# Design review: a minibinder against a DUF306 domain-containing protein

The target is a DUF306 domain-containing protein from Paracoccaceae.

Target sequence: MFRLALILAMLAQPAAAQSLASRFTGIWRGDGIETGGTRWAMTLFLRPDGAVVDYPDFPCSAYWTLGSESDGRLFATEHLVAGRTLCADDLRVMIRSDGRQGLLIEWTYPDGSVSAVAQLARQ

Starting binder: SKEEARKEAKELIAKLKNGEDIEDISIEAIVQIIKAASNPEDRELVEELADLLIKKLKGNEKLQVMIGTIATSEDPDKAYERVKKEIEQ

Structure prediction before any mutation:
């Protein structure tokens, strides 16, 4: 059973290659901080199919379409569902582990400049 | 009652897992179930229900966001009224 899987392992990779979207699945909370220093609360419900995000202080709410994964980073695009007059739409999102139990999030504008960062804790 | 809401949440989860049709259930009914079962002790139950509902609502981002926000909020009533108002605008 064991080494039979070595040859078949080229055909059936070990589950250790779980996607970041799957590994990061859960409910997360924390604060975002904009480049200009504005701080706001956020809640993230991340799932392999996409994420629901709420920013109650503005307020606005969004859905993330998950994209590629590269070098420990999960990329997404933020689509505002509510509060479009209060929050930027179509920002690029990068999600990665903070090296502990949390997540680091970075939002960037289409021109590549950083809009905000956040550190989130799993709930 | 909180116990009734837990029972309804579990029944809805079972229907969703079995692929049963839930198109008859209003968004308001779902919100009431989530609100009634949103205590810390019911967190995992509500998370599972919300995940299954969001999967079922693929293509309806407004409803997905409403459900996800309410299910993860510390104050579901406030979250529901806020998001409902914003989406209706």
């Amino acid at each position: 059973m064991f080494r039979l899987a070595l040859i078949l392992a080229m055909l059936a990779q070990p589950a250790a290659a779980q996607s970041l979207a799957s590994r990061f699945t859960g409910i997360w909370r924390g604060d975002g901080i904009e480049t200009g220093g504005t701080r706001w609360a956020m809640t993230l419900f991340l799932r392999p199919d996409g994420a629901v995000v709420d920013y109650p202080d503005f307020p606005c709410s969004a859905y993330w379409t998950l994209g590629s994964e590269s070098d420990g980073r999960l990329f997404a695009t933020e689509h505002l569902v509510a509060g479009r007059t209060l929050c930027a739409d179509d920002l690029r999102v990068m999600i990665r582990s903070d090296g502990r139990q949390g997540l680091l999030i970075e939002w960037t504008y289409p021109d590549g400049s950083v809009s905000a960062v956040a550190q989130l804790a799993r709930q | 009652s909180k116990e009734e809401a837990r029972k309804e949440a579990k029944e809805l989860i079972a229907k969703l897992k079995n692929g049963e049709d839930i198109e008859d259930i209003s968004i308001e009914a779902i919100v009431q179930i989530i609100k009634a079962a949103s205590n810390p002790e019911d967190r995992e139950l509500v998370e599972e229900l919300a995940d299954l509902l969001i999967k079922k609502l693929k293509g309806n981002e407004k409803l997905q966001v409403m459900i996800g926000t309410i299910a993860t909020s510390e104050d579901p009533d406030k979250a529901y009224e806020r998001v409902k108002k914003e989406i209706e605008q």

All structures and binding effects described here are computed, not measured in a laboratory.

## The salt bridges

Step 1 makes the swaps R43E and R82Q in the starting binder, the first incumbent. Binder Arg43 grazes target Gln123, while binder Arg82 forms a salt bridge with target Asp54 and rests against Pro56 and Pro59. In this binder, the pair sharply reduces predicted binding. No reliable pose emerges, perhaps because neutral glutamine cannot replace the salt bridge, though the charge reversal at 43 could also be responsible.

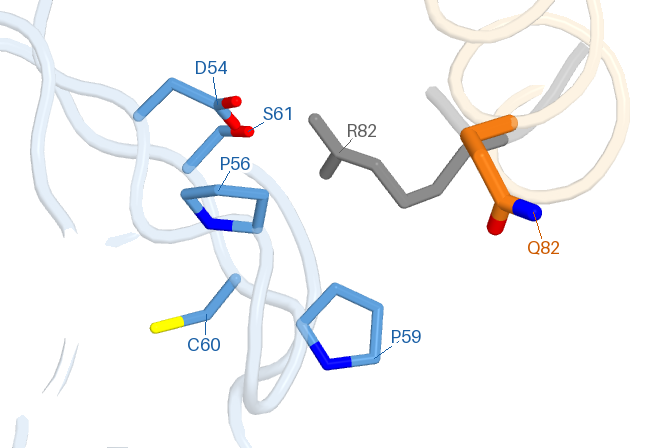
R82Q overlaid near target Asp54, Pro56 and Pro59, with the old side chain gray, the new one orange and target residues blue. Throughout, dashed lines are the polar contacts of just the one model drawn; the description keeps to bonds found in a majority of the models.

Step 2 tries D51S, K55N and E74L. Binder Asp51 and Glu74 form salt bridges with target Arg47 and Arg29, respectively, and binder Lys55 brushes target Arg47 and Asp49. Here the swaps keep predicted binding about steady, and the incumbent stays. Both bridges disappear, but Leu74 still lies against target Arg29, and binder Arg82 gains a hydrogen bond to target Ser61. These two bridges seem dispensable, as charge pairs exposed to water often are.

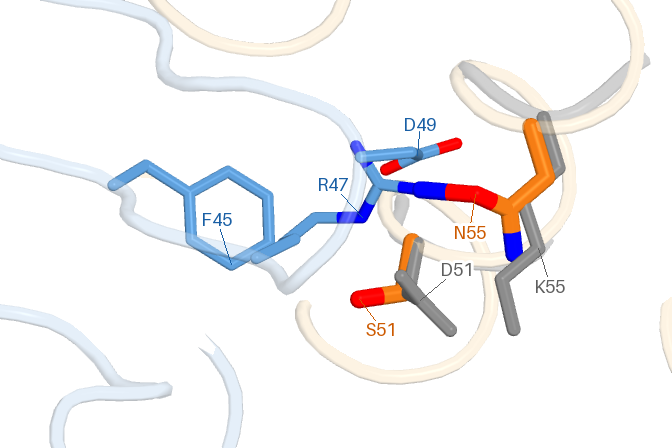
D51S and K55N beside target Phe45, Arg47 and Asp49.

Step 3 combines E47A, D51Y and E74R. Binder Glu47 lies across target Ile27 and Phe45, and the other two residues make the bridges just described. In the presence of these swaps, modeled binding appears greatly diminished, with no dependable pose. Since losing both bridges is tolerated in step 2, likelier causes are lost packing at 47, tyrosine's bulk at 51, or repulsion between the new Arg74 and target Arg29.

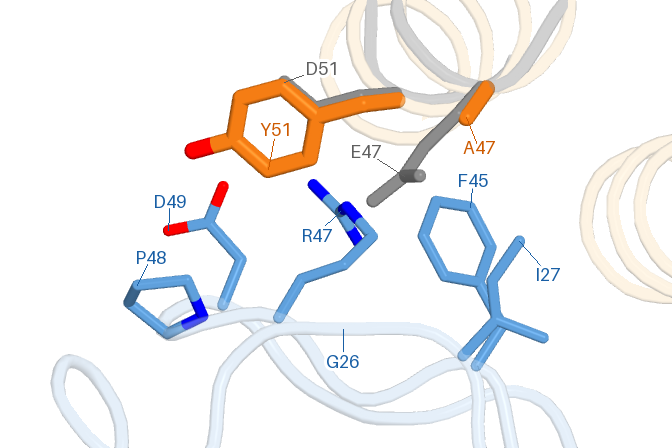
D51Y and E47A overlaid near target Ile27, Phe45 and Arg47.

## The helices across the target's strands

Step 4 introduces R43N, I54K and Q64F. Binder Ile54 sits against target Phe45 and Arg47. Binder Arg43 skims target Gln123, and binder Gln64 skims target Val52 and Tyr63. What is modeled in this case is a triple swap, and it appears to impair binding severely. The binder cannot be placed with confidence. Putting a charged lysine against target Phe45 is a plausible cause, though the other swaps may contribute.

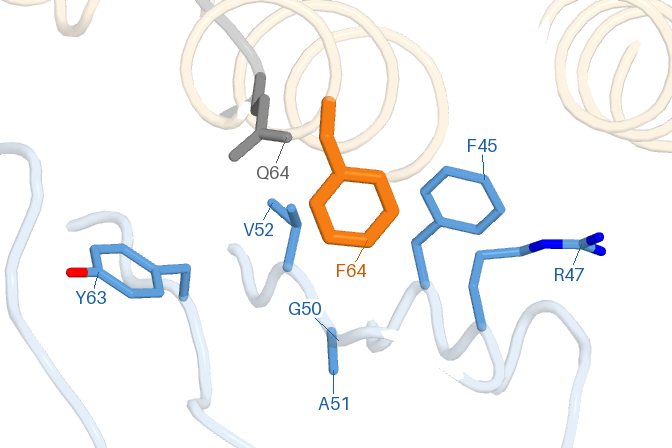
Q64F near target Phe45, Val52 and Tyr63.

Step 5 makes E61N, T72I and E86A. Binder Glu61 leans on target Tyr63, and binder Glu86 on target Pro59 and Ala82. Binder Thr72 touches target Ile27 and Phe45 and makes a backbone hydrogen bond to Arg29. Against the target, these swaps make for a far worse predicted binder. It adopts a different pose, in which none of the new residues holds a stable contact. Isoleucine may crowd the threonine's site, or the shorter residues at 61 and 86 may give up useful packing.

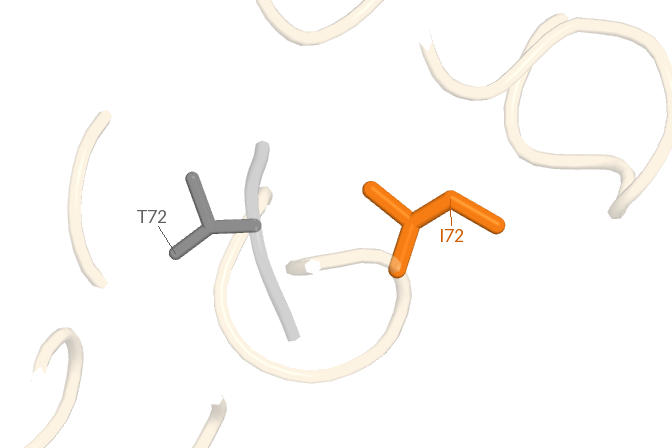
T72I on the superimposed binders, with no target residues drawn.

Step 6 pairs E61K with T69I on helix 4, where binder Glu61 meets target Tyr63 and binder Thr69 meets target Asp54. In this binder, the pair boosts predicted binding, and both swaps enter the incumbent. Lys61 and Ile69 keep the same partners, so the contacts do not explain the gain. Lysine may suit the aromatic ring better, or isoleucine may fill the space more fully, but neither swap is tested alone.

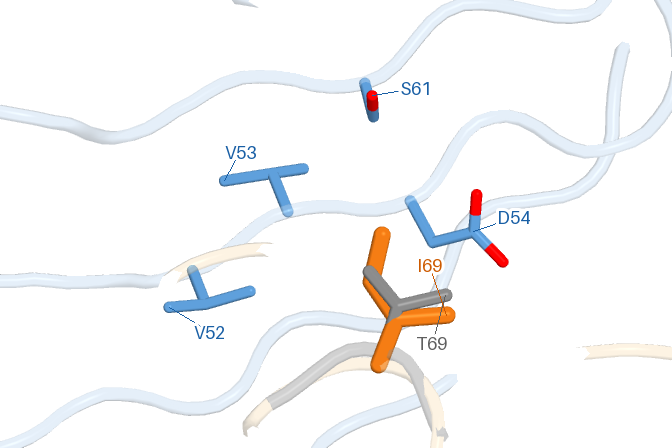
T69I beside target Val52, Asp54 and Ser61.

Step 7 applies Q64M and I69W. Binder Gln64 lightly touches target Val52, and binder Ile69 rests on target Asp54. Here the swaps lower predicted binding steeply, leaving no trustworthy pose. Tryptophan is probably too large for the space between helix 4 and the target's strands, although Met64 cannot be ruled out.

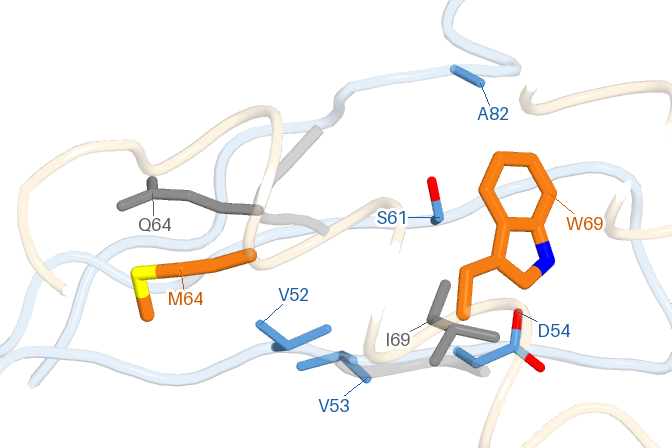
I69W and Q64M near target Val52, Asp54 and Ser61.

Step 8 tries I69V and I70V. Binder Ile69 contacts target Asp54, while its neighbor Ile70 has no consistent target partner. In the presence of both valines, computed binding appears essentially unaffected, and the incumbent stays. Val69 still meets target Asp54, and binder Arg43 settles against target Gln123. Binder Arg82 trades target Pro56 for Ala82 and a hydrogen bond to Ser61. A small branched side chain seems sufficient at 69.

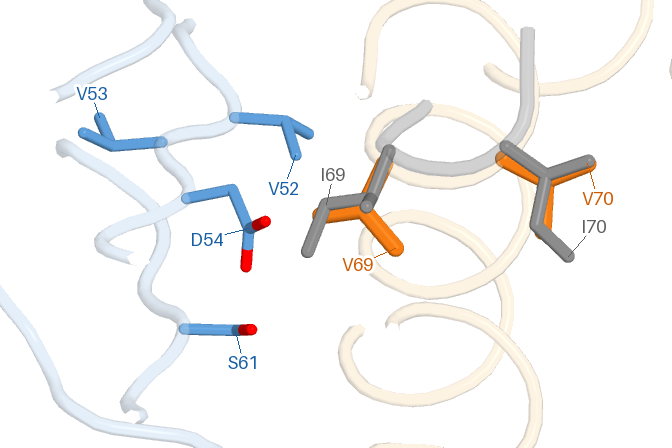
I69V and I70V near target Val52, Asp54 and Ser61.

## The flanks of the interface

Step 9 combines K61Y, E74V and R82H. Binder Lys61 lies on target Tyr63, while binder Glu74 and Arg82 form salt bridges with target Arg29 and Asp54. Modeled together, the swaps appear to impair binding heavily. The pose changes, and none of the three positions keeps a lasting contact. Position 74 accepts leucine in step 2, so suspicion falls more on bulky Tyr61 or on His82, which is shorter than arginine and mostly uncharged.

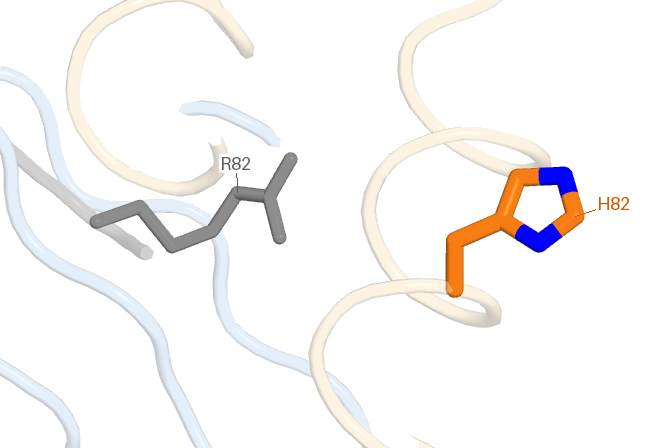
R82H on the superimposed binders, with no target residues drawn.

Step 10 makes I34V, R43I and I69V. Binder Ile34, on helix 2, has no regular target contact. Binder Arg43 grazes target Gln123, and binder Ile69 meets target Asp54. Against the target, the swaps make for a better predicted binder, and all three are carried forward.

Ile43 now nestles against target Ile27 and Gln123, and Val69 keeps its partner. Binder Glu47 reaches target Gly26, and binder Thr72 gains packing and a hydrogen bond with target Thr43. Binder Asp51 no longer sits near the like charge of target Asp49, while binder Glu74 loses its salt bridge and binder Arg82 leaves target Pro56. Because I69V is part of a neutral pair in step 8, the new hydrophobic contact at 43 is an attractive explanation, but its effect cannot be separated from that of I34V.

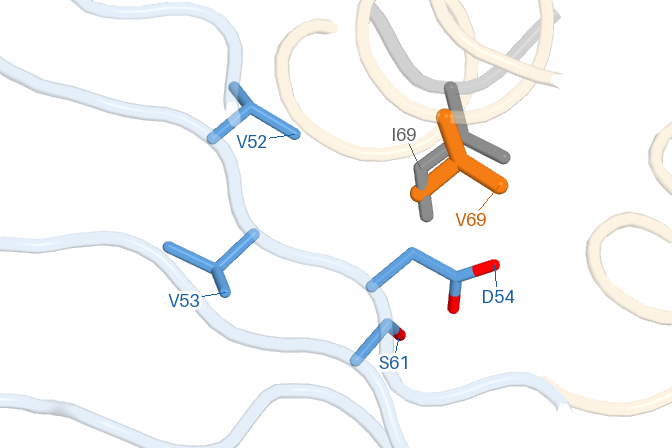
I69V beside target Val52, Asp54 and Ser61.

## Around target Phe45 and Tyr63

Step 11 pairs I54V with T72S. Binder Ile54 touches target Phe45 and Arg47, and binder Thr72 touches target Ile27, Thr43 and Phe45. In this binder, the pair does not appreciably alter predicted binding, and it is not kept. Val54 retains only target Arg47, and Ser72 keeps only its hydrogen bonds to target Arg29 and Thr43. Binder Glu47 also loses target Phe45. Some packing around this ring seems expendable, at least while the hydrogen bonds survive.

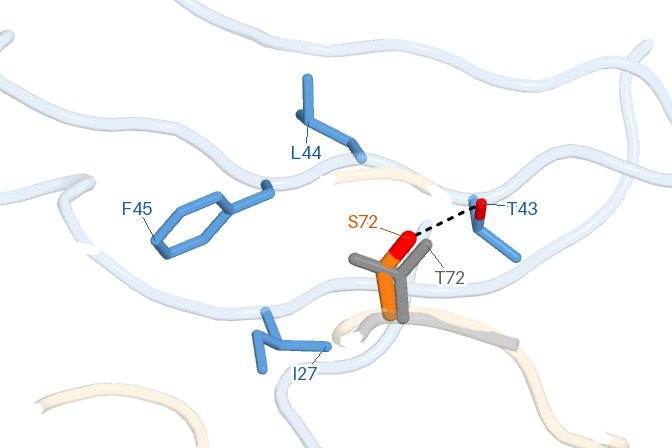
T72S beside target Ile27, Thr43 and Phe45.

Step 12 introduces A50G, K61M and R82Y. Binder Ala50 and Lys61 rest on target Phe45 and Tyr63, respectively, and binder Arg82 bridges to target Asp54 and touches Pro59. Here the swaps lower predicted binding drastically, and no clear pose is found. As in steps 1 and 9, the loss accompanies removal of Arg82, suggesting that its salt bridge matters. Glycine may also destabilize helix 3, and Met61 removes another positive charge.

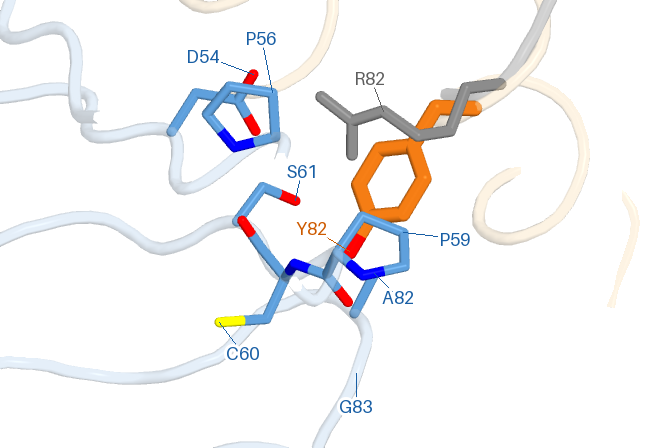
R82Y overlaid near target Asp54, Pro59 and Ser61.

Step 13 tries K62R and V65Q. Binder Lys62 just reaches target Val81, while binder Val65 sits among target Val52, Tyr63 and Val81. In the presence of these swaps, modeled binding appears much diminished, and the binder's placement is uncertain. K62R is chemically conservative, so the likelier problem is a longer, polar glutamine in a hydrophobic patch.

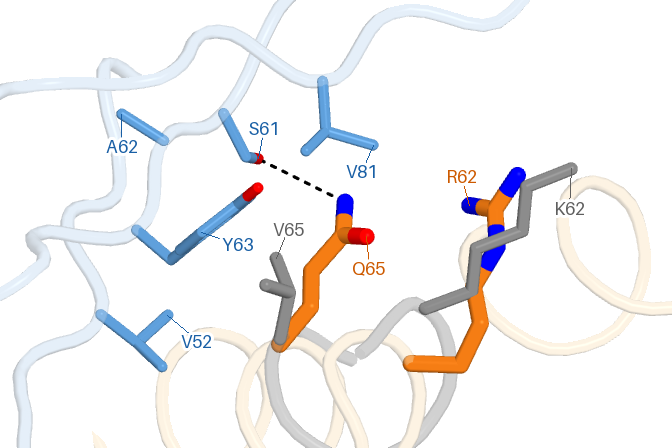
V65Q and K62R near target Val52, Tyr63 and Val81.

## Helix 3 and the loop facing target Arg29

Step 14 makes I54V and S73A. Binder Ile54 lies against target Phe45 and Arg47, and binder Ser73 makes a backbone hydrogen bond to target Arg29. As modeled, the pair appears to leave binding largely unaffected, and the incumbent stays. Binder positions 47 and 54 again lose target Phe45. Ala73 preserves the backbone bond, which suggests that the serine hydroxyl is unnecessary.

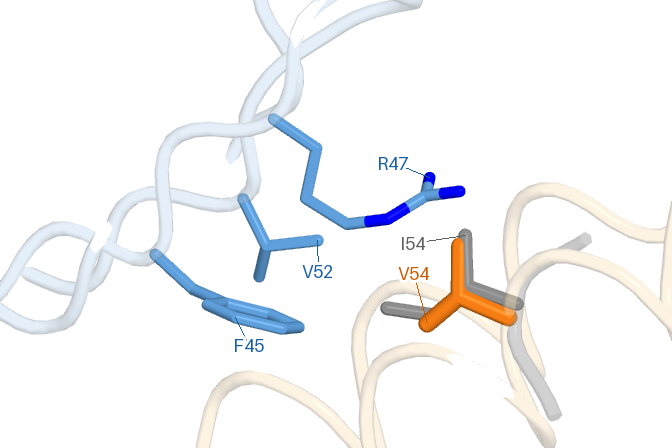
I54V beside target Phe45, Arg47 and Val52.

Step 15 pairs E47D with S73L. Binder Glu47 spans target Gly26, Ile27 and Phe45, and binder Ser73 bonds to target Arg29. Against the target, the pair makes for a much worse predicted binder, without a reliable pose. Aspartate keeps the charge but may be too short to pack and is less favorable in a helix. Leucine may also crowd the loop.

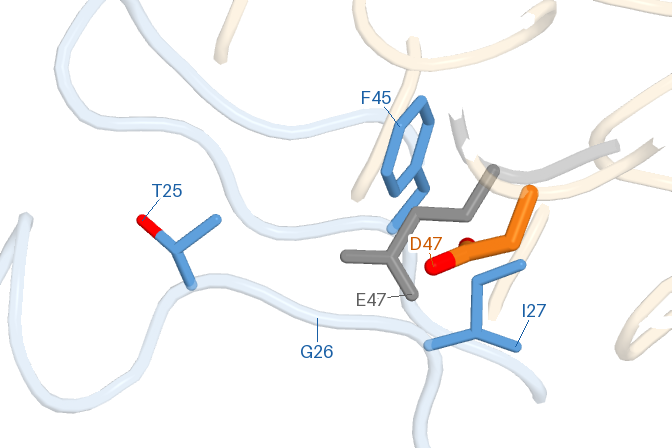
E47D overlaid near target Gly26, Ile27 and Phe45.

Step 16 combines E47D, K61R and S73D. Binder Glu47 and Ser73 start with those same contacts, and binder Lys61 lies on target Tyr63. In this binder, the swaps greatly reduce predicted binding, and no convincing pose results. E47D is a suspect because it also appears in step 15, but both variants enlarge residue 73, and this one alters 61 too.

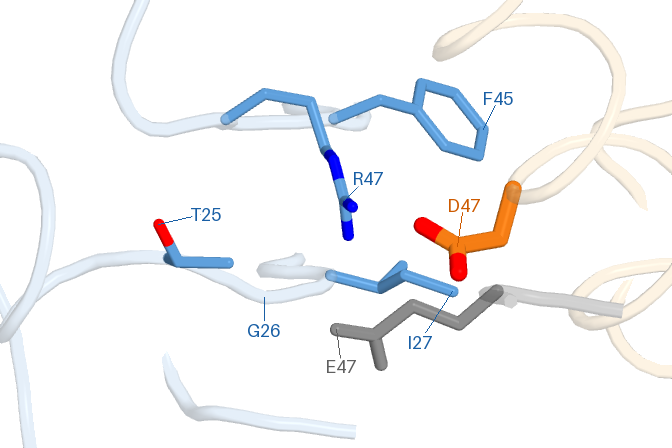
E47D near target Ile27, Phe45 and Arg47.

## What the target wants from a binder

The best design is the incumbent from step 10. It carries I34V, R43I, E61K and T69V relative to the start and is predicted to bind far better.

Final binder: SKEEARKEAKELIAKLKNGEDIEDISIEAIVQIVKAASNPEDIELVEELADLLIKKLKGNKKLQVMIGVIATSEDPDKAYERVKKEIEQ

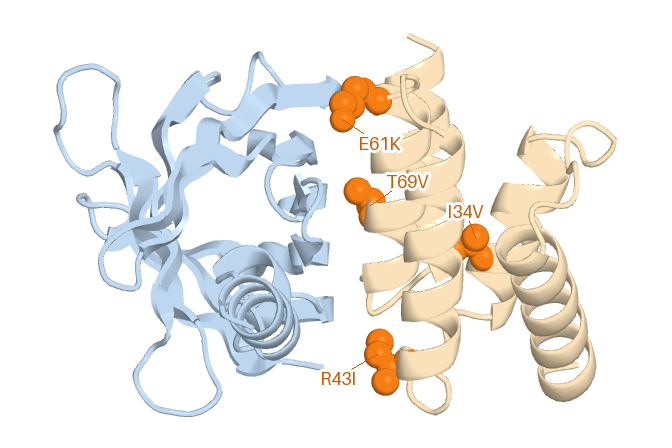
The final complex, with the target pale blue, the binder pale orange and side chains that differ from the start as orange spheres.

The predictions favor compact hydrophobic side chains against the target's strands: binder Val65 among target Val52, Tyr63 and Val81, binder Ile43 against target Ile27, and isoleucine or valine at binder positions 54 and 69. They also favor longer side chains at three sites: binder Arg82 paired with target Asp54, binder Lys61 on target Tyr63, and binder Glu47 across target Gly26, Ile27 and Phe45. Near target Arg29 and Thr43, small residues preserve the modeled hydrogen bonds, with threonine or serine at binder position 72 and serine or alanine at 73. The salt bridges from binder positions 51 and 74 appear optional.

The predictions argue against removing binder Arg82, shortening Glu47, placing charged or polar groups at 54 or 65, putting tryptophan at 69, or enlarging 72 or 73. Every step changes several residues at once, so each preference for a single position remains an inference.